Sequential variants of a minibinder against a VRR-NUC domain-containing protein

The target is a VRR-NUC domain-containing protein from Methylorubrum, possibly a single domain of it.

Target sequence: MTKPFRLTAPRQSPEANIQRAILAYLGRTLPHGFLIHHSPNGGMSKGENGRNRGLGTKPGWPDLQIVGRTADGEPFTAYLEVKAPRGQTSPEQIVIHDRLKECGYPVAVVRSITDAREAVRSWPVASRDAAIRTGGAA
Starting design, a 65-residue minibinder: DEEELEKLWEDLKILAAIEYLDEREELGEEPNPKSEKEFEEFMKELRKIFKKRGWDEALERLLNA

Here is the predicted structure of the unmutated complex.
């Protein structure tokens, strides 16, 4: 009887593993009460894409939506697009990201926890990032 | 690509620090010299895994403790 192939050897895409790491970082450092929502994107057939667009789905929508409150208690939303180290932003993503920024929402492309950290530090939120001691890992 | 490997290692360091703080909070204990020494030893092991077996294996070691 062969063991399940995937117990110890991940065959997940590099982007999926980076996203898992970023989600772990965000879950620990965002203030209590924040929500992180993952929007499934890409990989759909032409029929599925046509049907979904008829229901209002926007091609290029960011991978992660972060929802919470600013340090002053105001509503806050930001978006993160997760990419593998050499992944590129598609034309559809560029259009949607620009439109979200025009509305005043932060949008960042992140390829690492370090990128996600830079994004969170730029937001008007009371993040718990200061409790993380990267020097302790050195 | 040495520069890319160091960037991946930086991510692992940040994530490991997160897991360390989560463990302290779960135990109801603040970081202290003993737990910091244990964390340093874990980080040495993690770096060996990263160098010998790669990013994916090191990440699994962190997330599936």
């Amino acid at each position: 009887m062969t063991k399940p192939f995937r117990l110890t050897a991940p065959r997940q895409s590099p982007e999926a593993n980076i996203q898992r790491a970023i989600l772990a970082y965000l879950g620990r450092t965002l203030p209590h009460g924040f929500l992180i929502h993952h929007s499934p994107n890409g990989g759909m057939s032409k029929g599925e894409n046509g049907r979904n667009r008829g229901l209002g789905t926007k091609p290029g929508w960011p991978d992660l939506q972060i929802v919470g409150r600013t340090a002053d208690g105001e509503p806050f939303t930001a978006y993160l697009e997760v990419k593998a180290p050499r992944g590129q932003t598609s034309p559809e993503q560029i259009v949607i990201h620009d439109r979200l920024k025009e509305c005043g929402y932060p949008v960042a492309v992140v390829r690492s926890i370090t990128d996600a950290r830079e994004a969170v530090r730029s937001w008007p939120v009371a993040s718990r990032d200061a409790a993380i001691r990267t020097g302790g890992a050195a | 690509d040495e520069e890319e490997l160091e960037k991946l290692w930086e991510d692992l360091k940040i994530l490991a620090a997160i897991e360390y703080l989560d463990e302290r909070e779960e135990l109801g204990e603040e970081p202290n010299p003993k737990s910091e020494k244990e964390f340093e030893e874990f980080m040495k092991e993690l770096r060996k895994i990263f160098k010998k077996r790669g990013w994916d294996e090191a990440l699994e070691r962190l997330l599936n403790a």

The structures and binding outcomes below were all estimated by computation from predicted interfaces; none has been measured.

(1) The first variant changed the starting design, which served as the reference, by three mutations in helix 1: Glu10 to Lys, Leu15 to Val and Asp22 to Glu. Binding was predicted to be weakened relative to the reference, which was kept. In the reference, Leu15 packed on the target's Ala24 and Ile113, Asp22 formed a salt bridge with its Arg28, and Glu10 only grazed Thr114. The variant had no reliably modelled placement, so its new contacts cannot be read. Valine is smaller than leucine and may have filled the space beside Ala24 less well, but the three mutations were not separated.

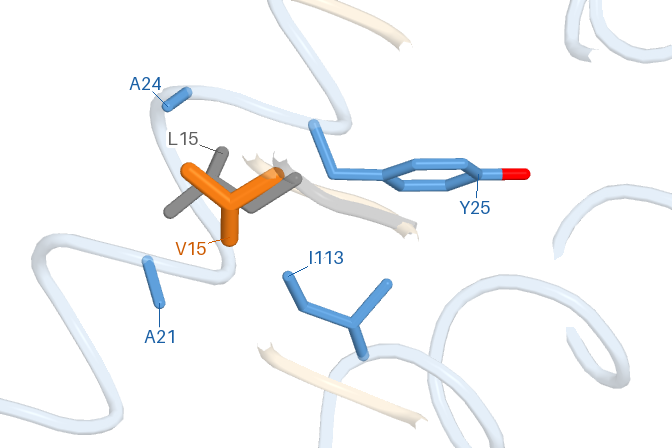
Leu15 to Val laid onto the earlier design's pose, with the old side chain gray, the new one orange, and the target's Ala21, Ala24, Tyr25 and Ile113 blue. Here and below, any dashes link polar atoms that lie close in one sampled model; only those that persist from model to model count as bonds in the text.

(2) The next variant carried Glu10 to Gln and Ile14 to Tyr, both in helix 1. It was predicted to underperform the reference, which stayed in place. Ile14 had packed among the target's Tyr25, Ile113, Arg117 and Thr134, whereas Glu10 had made only slight contact with Thr114. With both mutations, the model did not settle on a trustworthy bound arrangement. A plausible reason is that tyrosine's ring was too bulky for the space isoleucine had occupied.

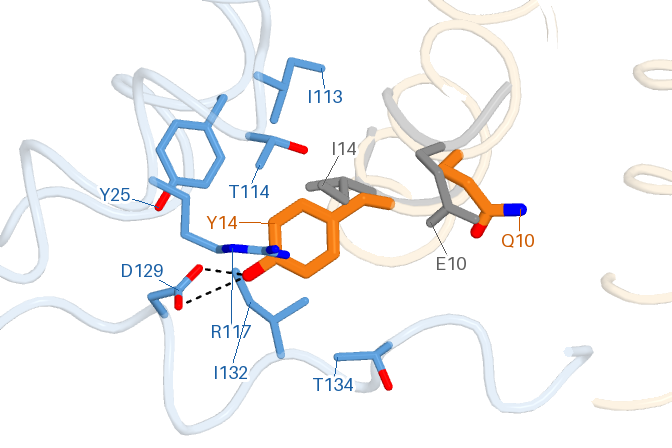
Ile14 to Tyr and Glu10 to Gln, near the target's Tyr25, Ile113, Thr114, Arg117, Asp129, Ile132 and Thr134.

(3) Glu10 to Phe and Ala17 to Val in helix 1 were combined with Glu60 to Gln in helix 3. Predicted affinity stood below that of the reference, and none of the three was carried forward. Glu60 had formed a salt bridge with the target's Arg20, while Glu10 and Ala17 had made only marginal contacts, Ala17 with Ile132 and Arg133. The variant's own contacts could not be assigned with confidence. Glutamine is neutral and cannot pair with Arg20 as a charged partner, which may have contributed to the loss.

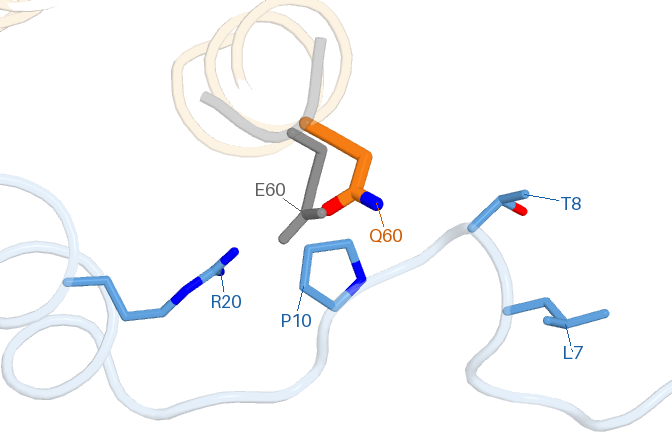
Glu60 to Gln laid onto the earlier design's pose, near the target's Leu7, Thr8, Pro10 and Arg20.

(4) Ile14 to Leu, Glu25 to Ile and Leu63 to Ile, applied together, were predicted to yield a looser binder of the target, so the reference was unchanged. Ile14 had the helix 1 contacts described above, Leu63 in helix 3 had packed on the target's Arg20, and Glu25 had touched nothing steadily. No dependable pose was obtained for the variant. Two of the swaps exchanged one hydrophobic residue for another of similar size, and the old contacts do not show which mutation did the harm.

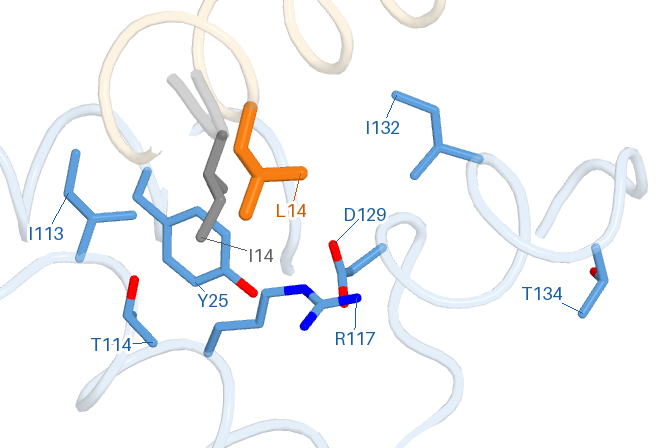
Ile14 to Leu, near the target's Tyr25, Ile113, Thr114, Arg117, Asp129, Ile132 and Thr134.

(5) With Glu4 to Asp and Lys13 to Val in place, the target was predicted to be engaged worse than by the reference, which was retained. Near the start of helix 1, Glu4 had formed a salt bridge with the target's Arg86; Lys13 had no steady contact. The variant's position on the target was left uncertain by the model. Aspartate keeps the negative charge but is shorter, so it may have reached Arg86 less easily.

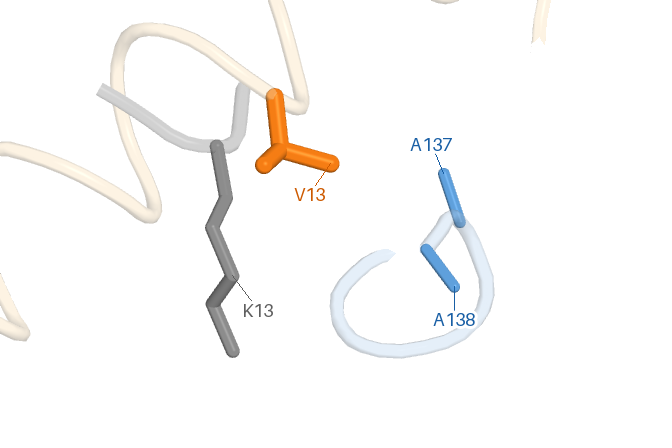
Lys13 to Val, near the target's Ala137 and Ala138.

(6) This variant carried Glu19 to Ser in helix 1, Ser35 to Thr in helix 2 and Asp56 to Gln in helix 3. It was predicted to bind the target far more readily and became the new reference, with all three mutations carried forward. Glu19 had made no steady contact; Ser19 hydrogen-bonded to and packed on the target's Arg28, on which the binder's Asp22 now packed as well. Asp56 had hydrogen-bonded to the target's Asn17; Gln56 kept that bond and also packed on Arg11 and Asn17. Thr35, like Ser35, touched nothing. Glutamine's greater length probably helped it reach Arg11, though the mutations' shares in the gain remain unknown.

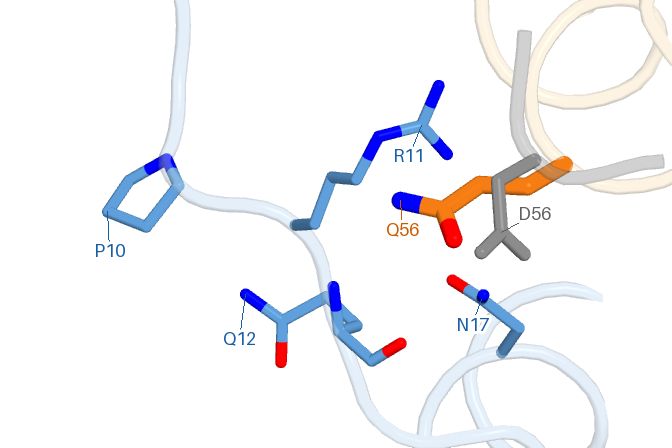
Asp56 to Gln, near the target's Pro10, Arg11, Gln12 and Asn17.

(7) To the new reference were added Arg53 to Asn at the end of helix 2 and Glu60 to Asp in helix 3. Binding was predicted to be improved, and both mutations were carried forward. Neither Arg53 nor Asn53 had a steady contact. Asp60 preserved the salt bridge with the target's Arg20, presumably because it retains the negative charge, and the binder's Leu63 now packed on the same arginine. These small changes do not fully explain the improvement.

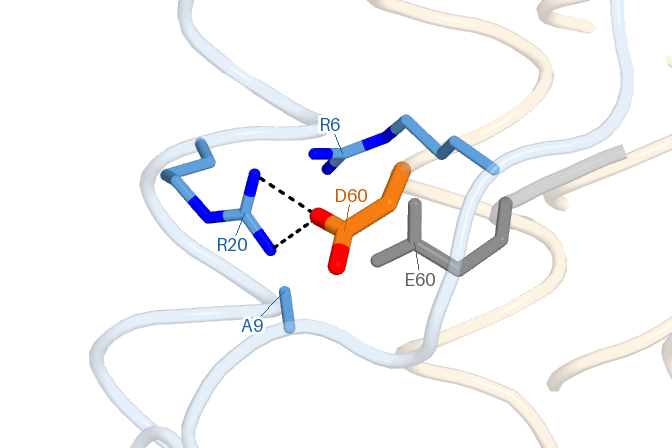
Glu60 to Asp, near the target's Arg6, Ala9 and Arg20.

(8) The variant with Asp11 to Gly, Gln56 to Glu and Glu57 to Asp was predicted to underperform the reference by a wide margin, and the reference stood. Asp11, in helix 1, had packed on the target's Ser112 and Ile113, its side chain hydrogen-bonding to the backbone of Ile113. In helix 3, Gln56 had bonded to Asn17 and to the backbone of Pro10 and Gln12, and Glu57 had packed on Thr8. The variant's pose was too uncertain to interpret. Glycine has no side chain to replace aspartate's contacts, a likely but unisolated cause.

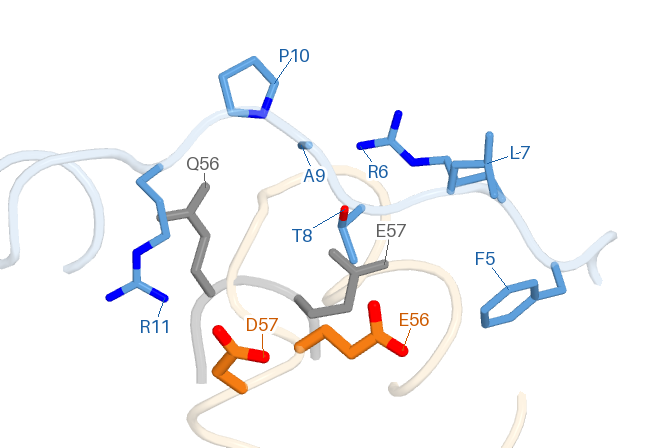
Gln56 to Glu and Glu57 to Asp laid onto the earlier design's pose, near the target's Phe5, Arg6, Leu7, Thr8, Ala9, Pro10 and Arg11.

(9) Glu23 to Ile in helix 1 was joined by Glu57 to Lys and Leu63 to Thr in helix 3. Predicted affinity stood far below that of the reference, which was kept. Position 23 made no steady contact before or after. Lys57 lost the packing on the target's Thr8, and Thr63 touched Arg20, Ala24 and Arg28 only lightly. Elsewhere, the binder's Ile18 left Tyr25 for Ile132, Ser19 no longer packed on Arg28, and Gln56 lost its bond to the backbone of Pro10. New contacts from Leu21 and Leu62 apparently did not compensate; no single mutation can be blamed.

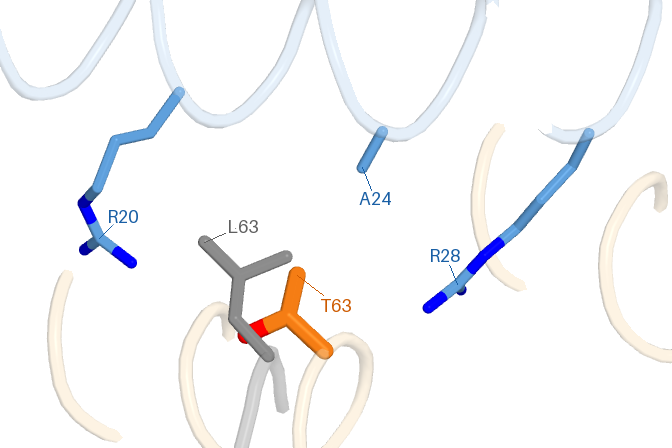
Leu63 to Thr, near the target's Arg20, Ala24 and Arg28.

(10) Ile18 to Val in helix 1 and Trp55 to Phe in helix 3, applied to this binder, were predicted to yield a tighter binder of the target. The variant became the reference, with both mutations carried forward. Ile18 had packed on the target's Tyr25, Arg28, Thr29 and Asp129; Val18 kept only Tyr25 and Thr29. Trp55 had packed on the target's Asn17, Ile18 and Ala21; Phe55 kept only Asn17. The binder's Leu63 also lost its packing on Arg20. Contacts became fewer while the prediction improved, so they do not explain the result.

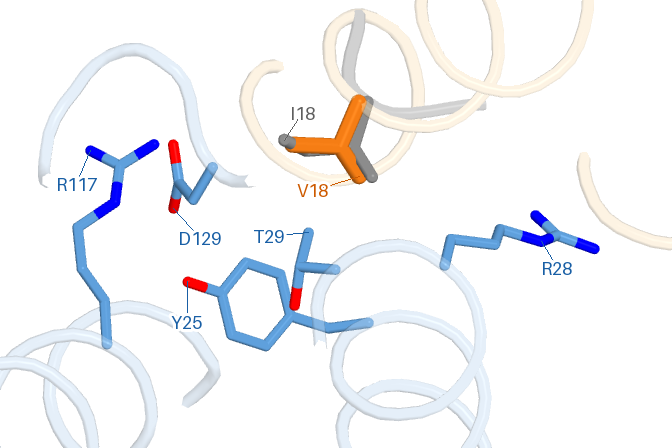
Ile18 to Val, near the target's Tyr25, Arg28, Thr29, Arg117 and Asp129.

(11) With Asp11 to His, Glu57 to Trp and Leu59 to Trp in place, the target was predicted to be engaged far worse than by the reference, which remained. Asp11 had bonded through its side chain to the backbone of the target's Ile113 and Thr114. Leu59 had packed on Asn17, Arg20 and Ala21, and Glu57 had lightly touched Arg11. No new contact could be read with confidence. Tryptophan is much larger than leucine and may not have fitted at position 59, but histidine at 11 is an equally open suspect.

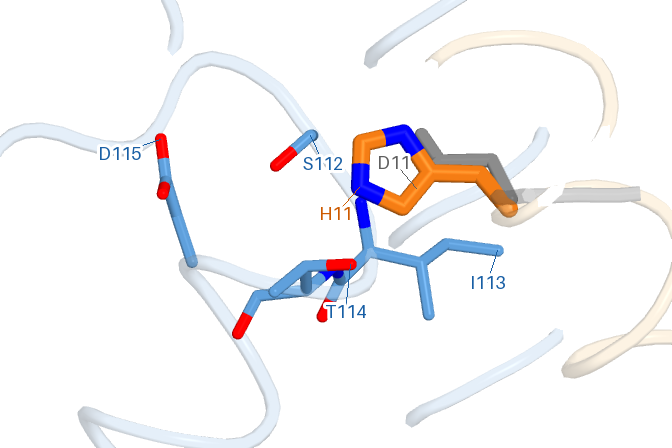
Asp11 to His laid onto the earlier design's pose, near the target's Ser112, Ile113, Thr114 and Asp115.

(12) This variant carried Asp11 to Pro and Ile14 to Val in helix 1. It was predicted to bind the target far less readily, and the reference was kept. Here the contacts could be compared: Val14 still packed on the target's Tyr25, Ile113 and Arg117, as Ile14 had, whereas Pro11 packed only on Ile113. The side-chain bonds to the backbone of Ile113 and Thr114 were gone. Proline's side chain cannot form such bonds, which points towards position 11 without proving it.

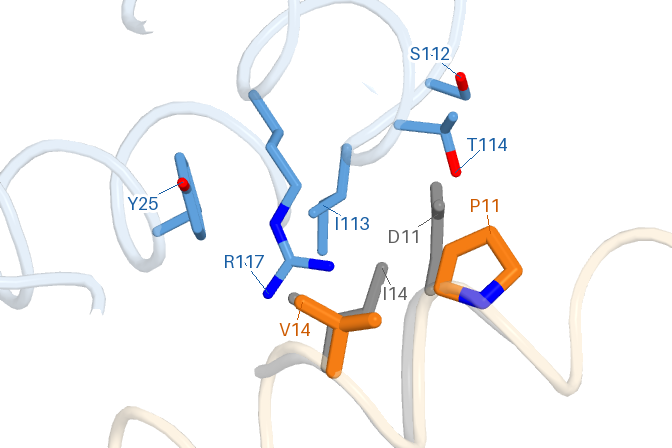
Ile14 to Val and Asp11 to Pro, near the target's Tyr25, Ser112, Ile113, Thr114 and Arg117.

(13) Leu15 to Ala in helix 1 and Leu63 to Phe in helix 3 were introduced together. Binding was predicted to be greatly weakened relative to the reference, which stood. Leu15 had packed on the target's Ala24, Tyr25 and Ile113; Ala15 made only faint contact with Ala21 and Ile113. Phe63 packed on Leu7, Asn17 and Ala21, but in a different overall pose. Alanine was probably too small to fill leucine's place.

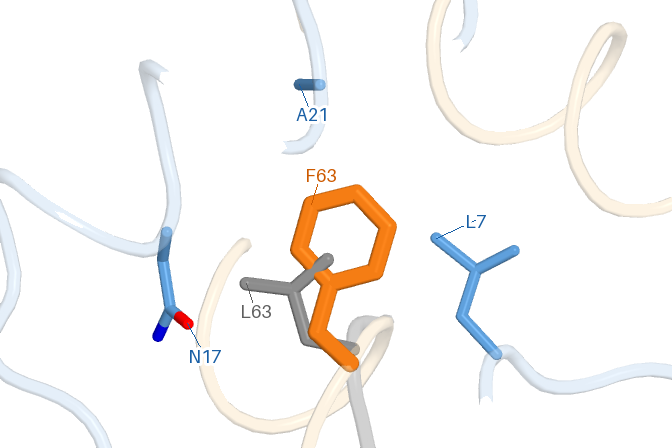
Leu63 to Phe, with the old binder laid onto the new pose, near the target's Leu7, Asn17 and Ala21.

(14) The variant with Leu15 to Ile, Phe55 to Leu and Leu63 to Gln was predicted to underperform the reference by a large margin, and none was adopted. Phe55 had packed on the target's Asn17, and Leu63 had only brushed Arg20, Ala24 and Arg28. The variant could not be placed with confidence. Isoleucine matches leucine in size but branches closer to the backbone, which may have suited the surface around Ala24 and Ile113 less well.

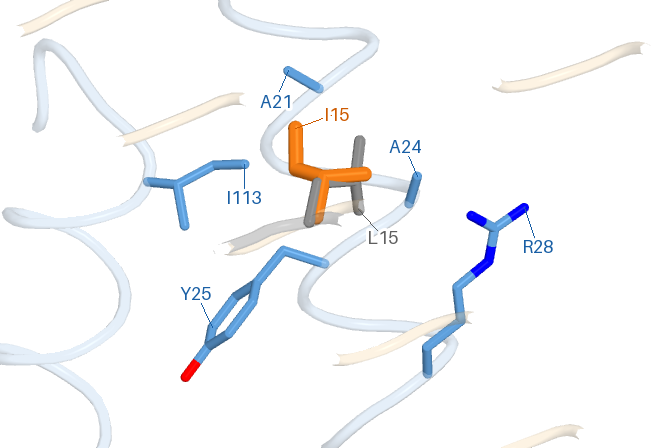
Leu15 to Ile laid onto the earlier design's pose, near the target's Ala21, Ala24, Tyr25, Arg28 and Ile113.

(15) Gln56 to Glu and Leu63 to Ala were both made in helix 3. Predicted affinity stood about level with that of the reference, which was retained. Glu56 kept its bonds to the target's Asn17 and the backbone of Gln12, lost the one to the backbone of Pro10, and packed on Pro10 and Asn17. Ala63 touched Arg20 and Ala24 as lightly as Leu63 had. Glutamate is close to glutamine in size, which probably let it keep much of the same role.

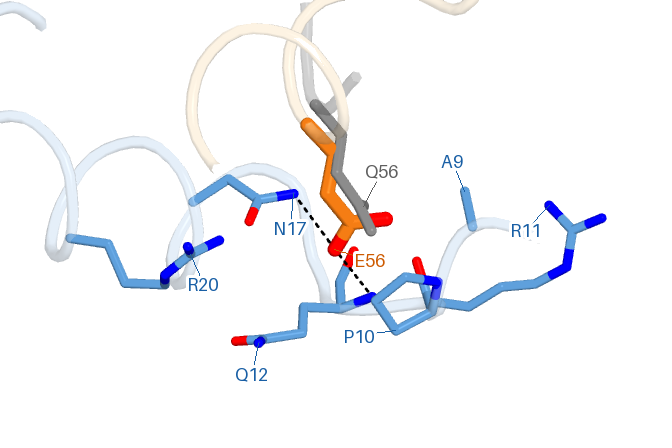
Gln56 to Glu, near the target's Ala9, Pro10, Arg11, Gln12, Asn17 and Arg20.

(16) Leu15 to Phe and Phe55 to Leu, applied together, were predicted to yield a far looser binder of the target, and the reference stood. Leu15's packing on Ala24, Tyr25 and Ile113 and Phe55's on Asn17 had no readable replacement, because the modelled pose was not reliable. Phenylalanine's bulkier ring may have been hard to fit at position 15, though Leu55 could also have contributed.

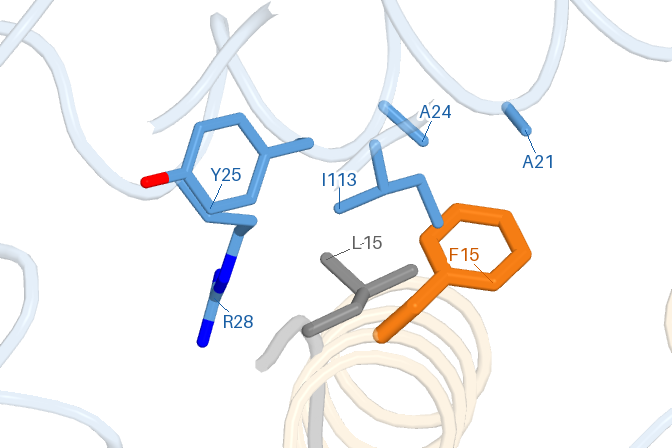
Leu15 to Phe, near the target's Ala21, Ala24, Tyr25, Arg28 and Ile113.

(17) With Leu15 to Tyr and Leu63 to Glu in place, the target was predicted to be engaged far worse than by the reference, which was kept. Tyr15 packed on the target's Ala21 and Ile113 but no longer on Ala24 or Tyr25. Glu63 gained a salt bridge with Arg20, and Glu10 gained one with Arg117. Against this, the pose shifted, and Ser19's hydrogen bond and Asp22's packing, both to Arg28, were lost. The larger tyrosine may have displaced helix 1, at a cost the new charge pairs did not repay.

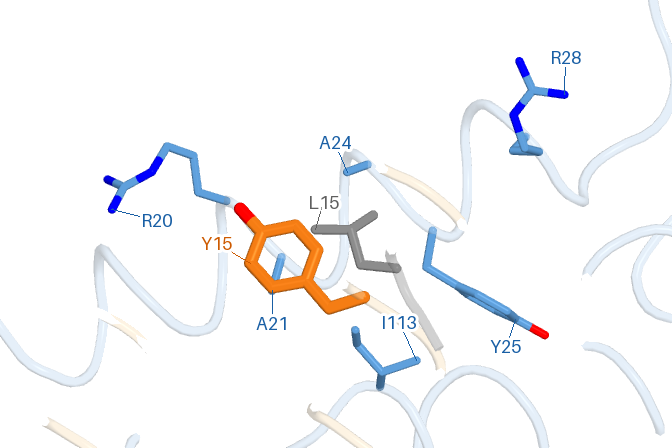
Leu15 to Tyr, near the target's Arg20, Ala21, Ala24, Tyr25, Arg28 and Ile113.

(18) This variant carried Leu8 to Gln in helix 1 and Gln56 to Glu in helix 3. It was predicted to bind the target about as before, and the reference was not replaced. Position 8 had no steady contact with either residue, which probably explains its tolerance of a polar side chain. Glu56 bonded to the target's Asn17 and to the backbone of Arg11 and Gln12, and Asp60 gained a salt bridge with Arg11.

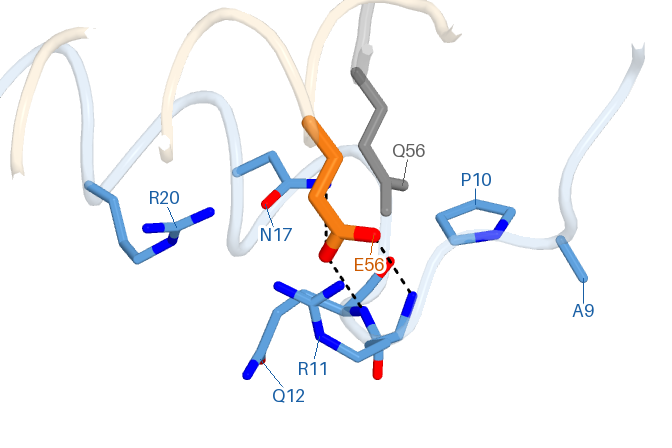
Gln56 to Glu, near the target's Ala9, Pro10, Arg11, Gln12, Asn17 and Arg20.

(19) Phe55 to Met and Asp60 to Glu were made in helix 3. Binding was predicted to be essentially unchanged relative to the reference, which was retained. Met55 touched the target's Asn17 and Ala21 only lightly, and Gln56 lost its bond to Asn17. Glu60, however, kept the salt bridge with Arg20, as expected of another acidic residue.

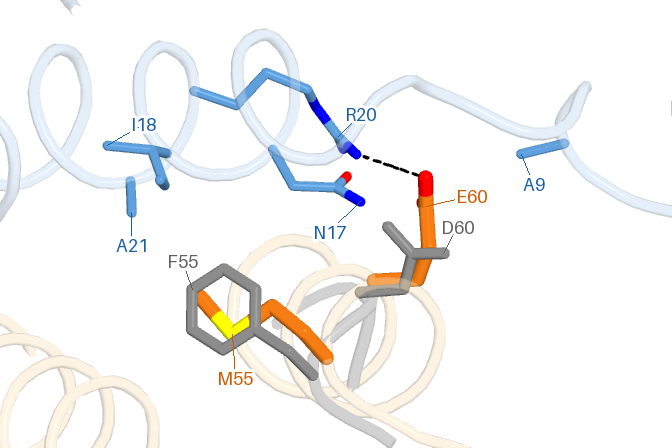
Asp60 to Glu and Phe55 to Met, near the target's Ala9, Asn17, Ile18, Arg20 and Ala21.

The best design overall was therefore the variant of paragraph 10, predicted to bind far better than the starting design. It carries Ile18 to Val, Glu19 to Ser, Ser35 to Thr, Arg53 to Asn, Trp55 to Phe, Asp56 to Gln and Glu60 to Asp.

Final design: DEEELEKLWEDLKILAAVSYLDEREELGEEPNPKTEKEFEEFMKELRKIFKKNGFQEALDRLLNA

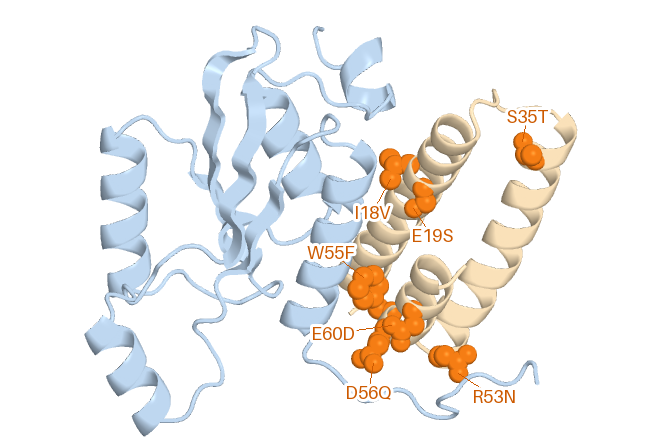
The whole final complex, with the target pale blue, the binder pale orange, and the side chains that differ from the start shown as orange spheres.

What this target wants from a binder, as far as the predictions go, is two helices with distinct roles. On helix 1, they favor leucine at position 15, against the target's Ala24, Tyr25 and Ile113: valine, alanine, isoleucine, phenylalanine and tyrosine all appeared in weaker variants, though always with other mutations. Aspartate is favored at 11, where its side chain bonds to the backbone of Ile113 and Thr114; glycine, histidine and proline all accompanied large losses. Isoleucine at 14 is the safest choice, but valine kept its contacts and was never tested alone. Valine at 18, a small polar serine at 19 and an acid at 22 complete this face near Tyr25, Thr29, Arg28 and Arg128.

On helix 3, the predictions favor an acid at 60 to pair with Arg20; aspartate and glutamate both served, while neutral glutamine came with a loss. Position 56 suits glutamine or glutamate, either of which can bond to Asn17 and the nearby loop backbone. Leucine at 59 packs on Asn17, Arg20 and Ala21, and tryptophan there is a risk. Positions 55 and 63 look more forgiving, since methionine and alanine, respectively, were tolerated. Above all, the predictions advise against resizing Leu15 or removing the aspartate at 11, and against assuming that more contacts mean better binding.